# Shaping a minibinder for an Acinetobacter threonine transporter

The target is a threonine transporter from Acinetobacter, possibly a single domain of it.

Target sequence: MEVGLRSLALLVAGYPKVFDLNHLVLFDFIAIHTEQFGGLKNLHPENRYHNTELLVRRPIISEGLRLFAIKGLIETKVTCTGFVYTAGESSQFFLTALSSDYIKSLNERCDWVIEKYGEYTYSELRAEINNIFEEWIEEFNSDIDGKKL

Starting minibinder: QNYYSEGSLERDAYETFDSFRDNIDEKMSSDDEEVRFRFAVQYYNLARVVGDNDEALNILERVKDLDEESLLERIKKMTGKSVDELIEIVKAD

A model of the two together, with the target as the first chain:
């Protein structure tokens, strides 16, 4: 449920644009780590295993999209390159029922991600994440290399 | 520290659903069609998200029993499906 609701928030933020799974996986990663991308403070505690996090979340996001499509909150379209997703008509309406500080903070971050990166290609998104990911890995590796020098 | 944990959004969904369920009779008894429409659609979706298909059917049957053409058409326009179609989808799930 958690990841499916996060994917829904991203799709609502991007409505009426459609996105494939690859974009949504990278948007979800950026939305959780907005601070590293020059955005708002992170919602969740920072951790050292970003590559593991990204790999683990892809199948979970895929299942969440499928389940929410069955429930009528996500629309699925078939294209020549695969499935694309969009928010259903009632999904923004559904999200307005949720009033916690967490959902408000999440929606702010989803809006920020879509505003900044919504027009990026998958290759451009990967390049952006690889720069942050490489910086993160190099910073960790620099500690090790510094001890060798 | 402004950190949340995994499960915070799930808890929010369950708490919101419980709050809405406590208000069904009040909201669906309103003489304002907008209040009935908003609540019916939001409660249906909350019930589906939390996996309470009995409550999803409960609100759909209430709307059907009201038998208000304007309300039924608004729900069909918003969801893309008639109330009867939604009932069959929930029963098949």
């Amino acid at each position: 449920m958690e990841v499916g609701l996060r994917s829904l928030a991203l799709l609502v933020a991007g409505y009426p644009k459609v996105f494939d799974l690859n974009h949504l996986v990278l948007f979800d990663f950026i939305a959780i780590h907005t601070e590293q991308f020059g955005g708002l403070k992170n919602l969740h505690p920072e951790n050292r295993y970003h590559n593991t996090e990204l790999l683990v979340r892809r199948p979970i996001i895929s299942e969440g999209l499928r389940l929410f499509a069955i429930k009528g909150l996500i629309e699925t379209k078939v294209t020549c390159t695969g499935f694309v997703y969009t928010a259903g008509e009632s999904s923004q309406f559904f999200l307005t029922a949720l009033s916690s500080d967490y959902i408000k903070s999440l929606n702010e971050r989803c809006d920020w991600v879509i505003e900044k990166y919504g027009e990026y290609t998958y290759s451009e998104l990967r390049a952006e994440i690889n720069n942050i990911f490489e910086e993160w890995i190099e910073e960790f590796n620099s500690d090790i290399d510094g001890k060798k020098l | 520290q402004n950190y949340y944990s995994e499960g915070s959004l799930e808890r929010d969904a369950y708490e919101t659903f419980d709050s809405f369920r406590d208000n069904i009779d009040e909201k669906m008894s309103s003489d304002d069609e907008e209040v009935r429409f908003r609540f019916a659609v939001q409660y249906y979706n909350l019930a589906r998200v939390v996996g309470d298909n009995d409550e999803a059917l409960n609100i759909l049957e209430r709307v059907k029993d009201l038998d208000e053409e304007s309300l039924l058409e608004r729900i069909k326009k918003m969801t893309g499906k008639s109330v009867d179609e939604l009932i069959e989808i929930v029963k098949a799930d």

The site spans the target's N-terminus, the stretch from Phe68 to Leu73, and the region from Glu89 to Leu106. All structures and outcomes here come from prediction, not measurement. Each mutant makes one substitution in the incumbent, the best design so far, and is compared with it.

## 1. A13W

What happens when Ala13, in the binder's first helix, becomes tryptophan?

Result: The mutant underperforms in silico. Alanine grazes the target's Met1, Leu5 and Leu98. Tryptophan presses against Met1 and Leu5, but neighbouring contacts disappear, including a salt bridge from binder Glu6 to target Arg6. The ring may be too bulky.

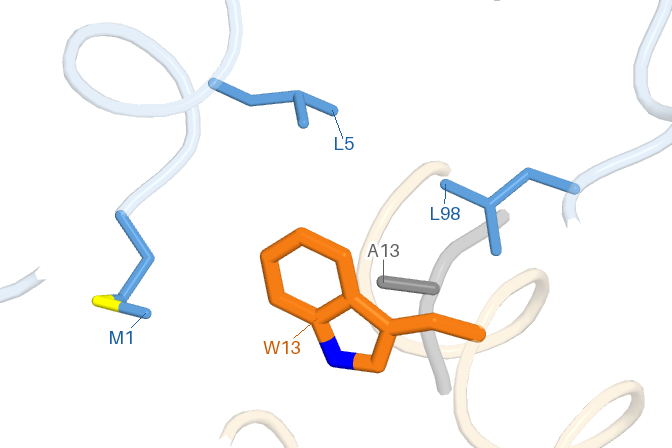
A13W beside target Met1, Leu5 and Leu98, with the old side chain gray, the new one orange and target residues blue. Only one of the repeated predictions is pictured each time, with dashes for its possible hydrogen bonds; a bond that most other predictions lack is treated as absent in the text.

## 2. Q42Y

How does tyrosine compare with Gln42 in the binder's second helix?

Result: The calculation disfavors it. Both residues contact the target's Phe93 and Ala97 and hydrogen-bond to Thr96, but only glutamine bonds to the Phe93 backbone. Binder Asn45 also loses its hydrogen bond to target Ser90. These polar losses may explain the decline.

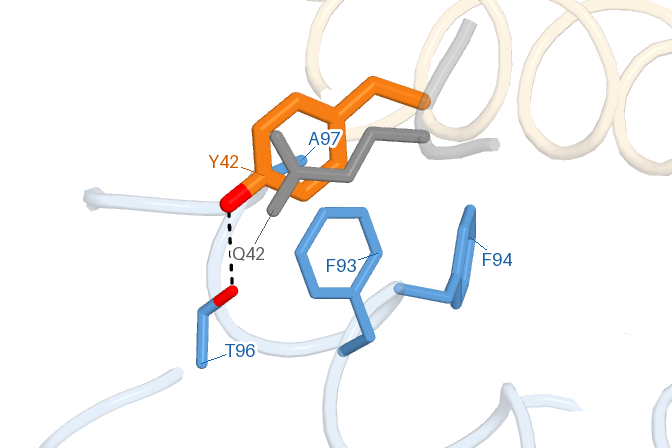
Q42Y with target Phe93, Phe94, Thr96 and Ala97.

## 3. Y3N

What does asparagine do in place of Tyr3, in the binder's N-terminal loop?

Result: The prediction is about level, so the incumbent stays. Tyrosine only skims target residues Asn42 to Pro45, and asparagine skims Leu43, suggesting little is at stake.

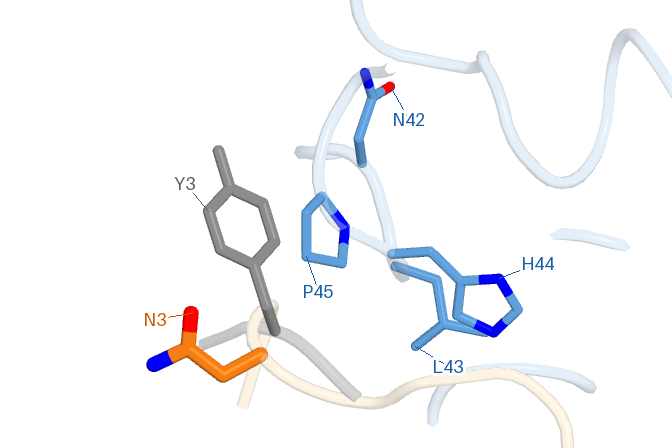
Y3N near target Asn42, Leu43, His44 and Pro45.

## 4. D12E

What follows from lengthening the first helix's Asp12 to glutamate?

Result: The computed outcome hardly moves, and aspartate stays. Both acids hydrogen-bond to the target's Ser100. Glutamate also reaches Leu98 and the backbone of Ser99 and Ser100, without evident benefit.

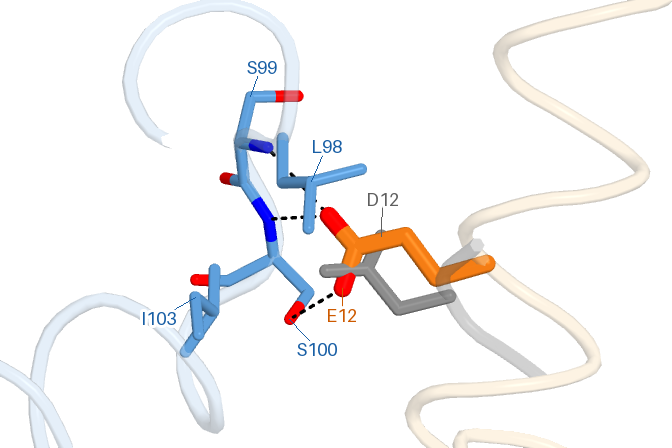
D12E with target Leu98, Ser99, Ser100 and Ile103.

## 5. S8A

How does alanine fare in place of Ser8, in the first helix?

Result: S8A comes out ahead in the prediction and joins the incumbent. Alanine keeps serine's contact with target Tyr102 and adds a backbone hydrogen bond to target Glu2. Binder Glu6 loses its salt bridge but escapes that glutamate's like charge. Alanine's preference for helices may help seat this segment.

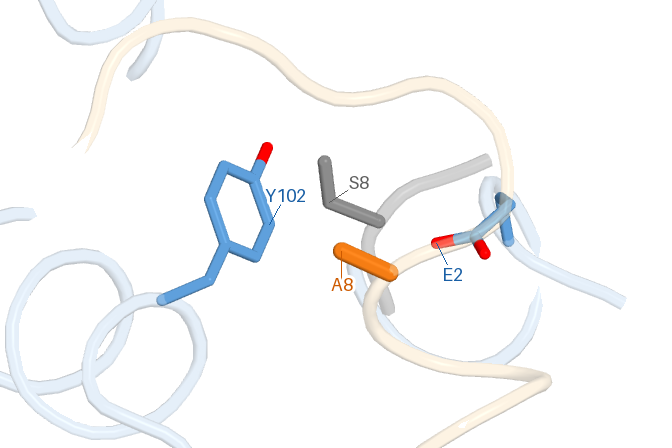
S8A with target Glu2 and Tyr102.

## 6. Y4H

What changes when histidine replaces Tyr4 in the binder's N-terminal loop?

Result: The calculation has no clear preference, so tyrosine stays. It rests against the target's His44 and Pro45, whereas histidine merely brushes His44. These contacts appear dispensable.

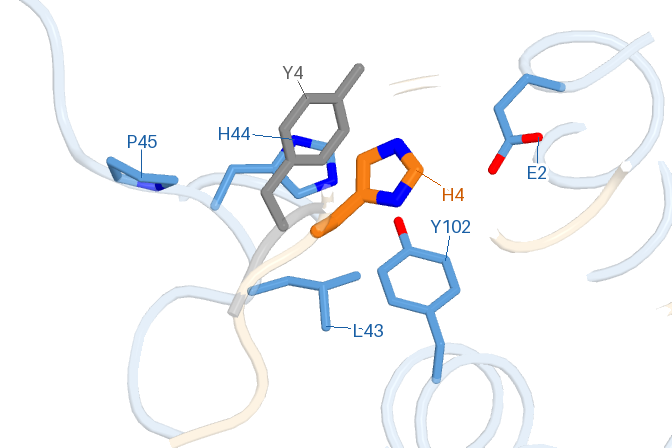
Y4H with target Glu2, Leu43, His44, Pro45 and Tyr102.

## 7. E10L

How does leucine compare with the first helix's Glu10?

Result: The designs roughly tie in silico, and the incumbent stands. Leucine removes a like-charge pairing with target Glu2 and adds contact with Leu5, while binder Val49 loses touch with target Met1. The backbone hydrogen bond to Glu2 survives and may matter more than the side chain.

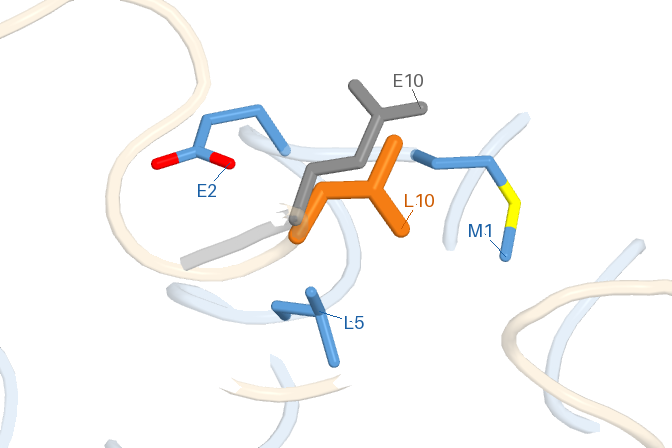
E10L with target Met1, Glu2 and Leu5.

## 8. L9A

What is the effect of trimming the first helix's Leu9 to alanine?

Result: Predicted binding is essentially unchanged, and leucine stays. Alanine gives up the target's Ile103 and Leu106 but retains Leu5, Tyr102 and the backbone hydrogen bond to Glu2. Binder Asp12 now meets target Ile103, perhaps compensating.

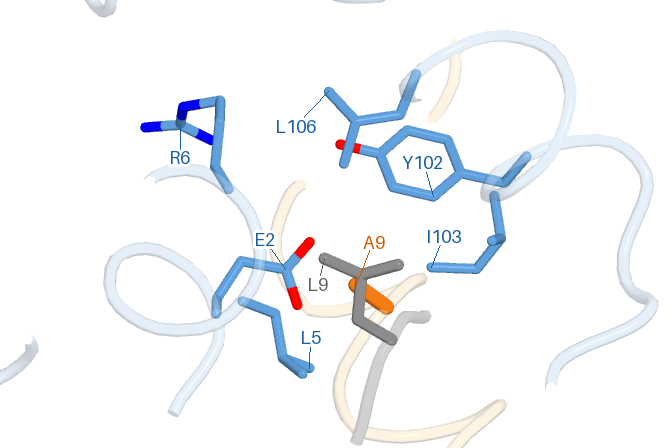
L9A with target Glu2, Leu5, Arg6, Tyr102, Ile103 and Leu106.

## 9. R48E

What does reversing the charge of Arg48, in the second helix, do?

Result: R48E is predicted to diminish binding. Glutamate might seem a natural partner for the target's Lys71, but no salt bridge forms, and both residues make the same backbone hydrogen bond to it. Distant binder Tyr4 loses its contacts with target His44 and Pro45. The contacts offer no clear explanation.

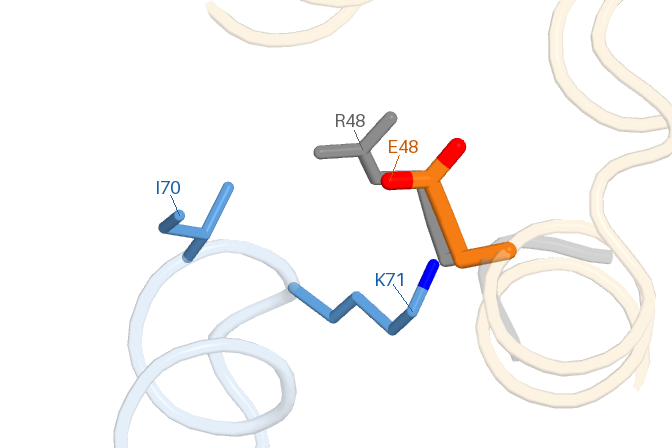
R48E with target Ile70 and Lys71.

## 10. A13W

How does tryptophan at binder position 13 fare with Ala8 in place?

Result: This mutant comes out far behind in the prediction. The ring again lies against target Met1 and Leu5, while binder Ala8 loses its hold on target Glu2 and Tyr102. A new salt bridge from binder Asp93 to target Lys71 does not rescue it. Crowding of the first helix could explain both A13W outcomes.

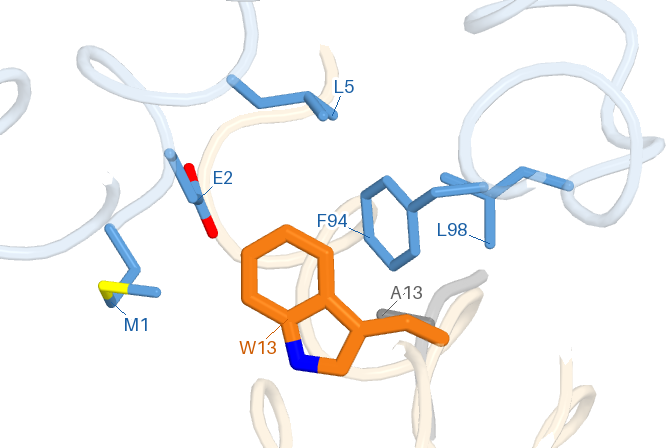
A13W with target Met1, Glu2, Leu5, Phe94 and Leu98.

## 11. V49L

What happens when Val49, in the second helix, grows to leucine?

Result: The calculation strongly disfavors V49L. Valine nestles among the target's Met1, Phe68 and Phe94. Leucine additionally reaches Leu5 and Leu73, but binder Asp12 and Asn45 lose hydrogen bonds to the target's Ser100 backbone and Ser90, respectively. The larger side chain probably overfills this hydrophobic spot.

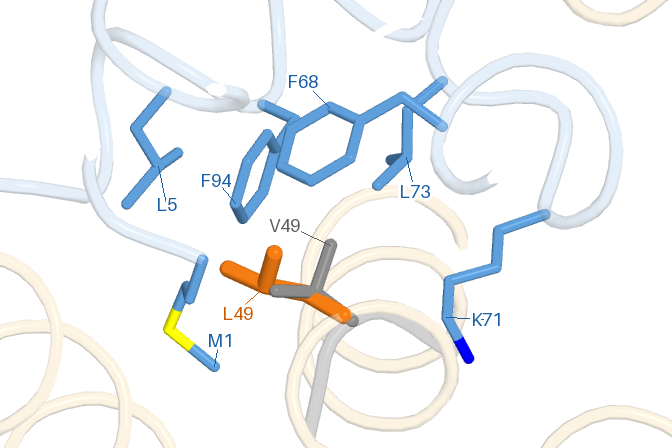
V49L with target Met1, Leu5, Phe68, Lys71, Leu73 and Phe94.

## 12. M78K

How does lysine compare with Met78 in the binder's fourth helix?

Result: M78K outperforms the incumbent in silico and is carried forward. Both side chains lie along the target's Glu89, Ser90 and Phe93. Lysine's positive charge may complement Glu89, although no salt bridge appears.

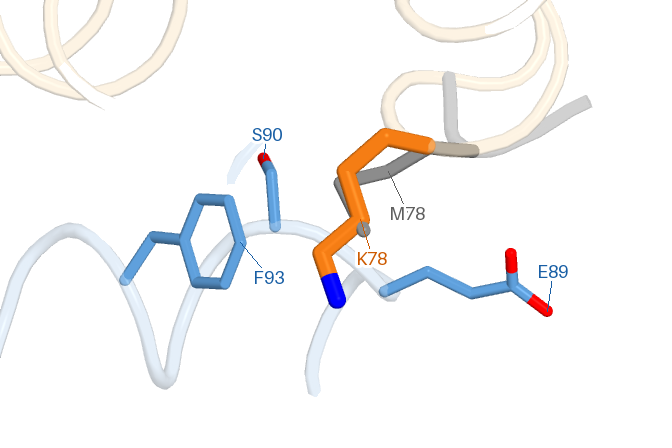
M78K with target Glu89, Ser90 and Phe93.

## 13. F20R

What does arginine do in place of the first helix's Phe20?

Result: The prediction scarcely shifts, so phenylalanine stays. Its contact with target Ala97 fades to a graze with arginine, while binder Gln42 gains a hydrogen bond to target Thr96. An aromatic ring seems optional here.

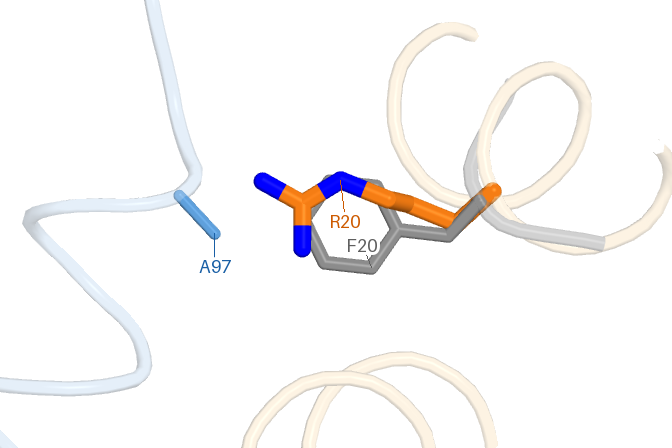
F20R beside target Ala97.

## 14. F20W

What about tryptophan at the same position?

Result: F20W comes out behind in the calculation. Contact with target Ala97 persists, and binder Gln42 again bonds to target Thr96. However, binder Thr16 loses Ala97 and binder Arg38 loses its hydrogen bond to Thr96. The broad, rigid ring may disturb neighbours that flexible arginine leaves alone.

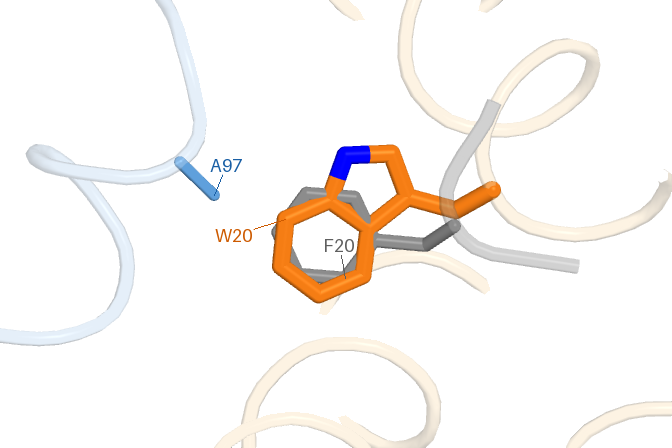
F20W beside target Ala97.

## 15. K78L

How does leucine fare in place of the binder's Lys78?

Result: K78L underperforms in silico and is not kept. Leucine touches the same target residues, Glu89, Ser90 and Phe93, but binder Arg38 loses contact with Phe93. With methionine also trailing lysine, charge or polarity plausibly helps here.

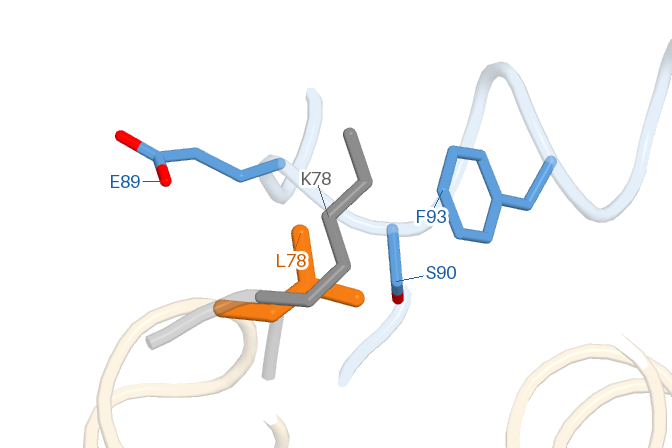
K78L with target Glu89, Ser90 and Phe93.

## What this target wants

The best design combines S8A and M78K. It comes out far ahead of the start in the prediction, with a confidently modelled interface.

Final sequence: QNYYSEGALERDAYETFDSFRDNIDEKMSSDDEEVRFRFAVQYYNLARVVGDNDEALNILERVKDLDEESLLERIKKKTGKSVDELIEIVKAD

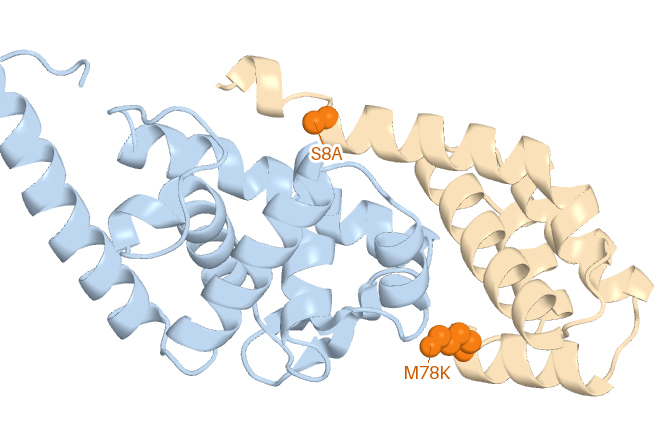
The final complex, with the target pale blue, the binder pale orange and side chains that differ from the start as orange spheres.

On the binder's first helix, the predictions favor alanine at 8 and a small residue at 13. Binder residues 8 to 10 make backbone hydrogen bonds to target Glu2, and either acid at 12 can engage target Ser100.

On the second helix, they favor compact Val49 against target Phe68 and Phe94, Gln42 bonding to the target's Phe93 backbone, and arginine over glutamate at 48. Binder Phe37, Arg38, Val41, Asn45 and Leu46 cover the target's Phe93 and Phe94, though none is tested by substitution. At 78, near target Glu89, lysine is preferred to either hydrophobic residue.

Binder positions 3, 4, 9 and 10 tolerate the substitutions tried. The predictions chiefly argue against added bulk: tryptophan at 13 or 20, tyrosine at 42 and leucine at 49 each disrupt contacts elsewhere in the interface.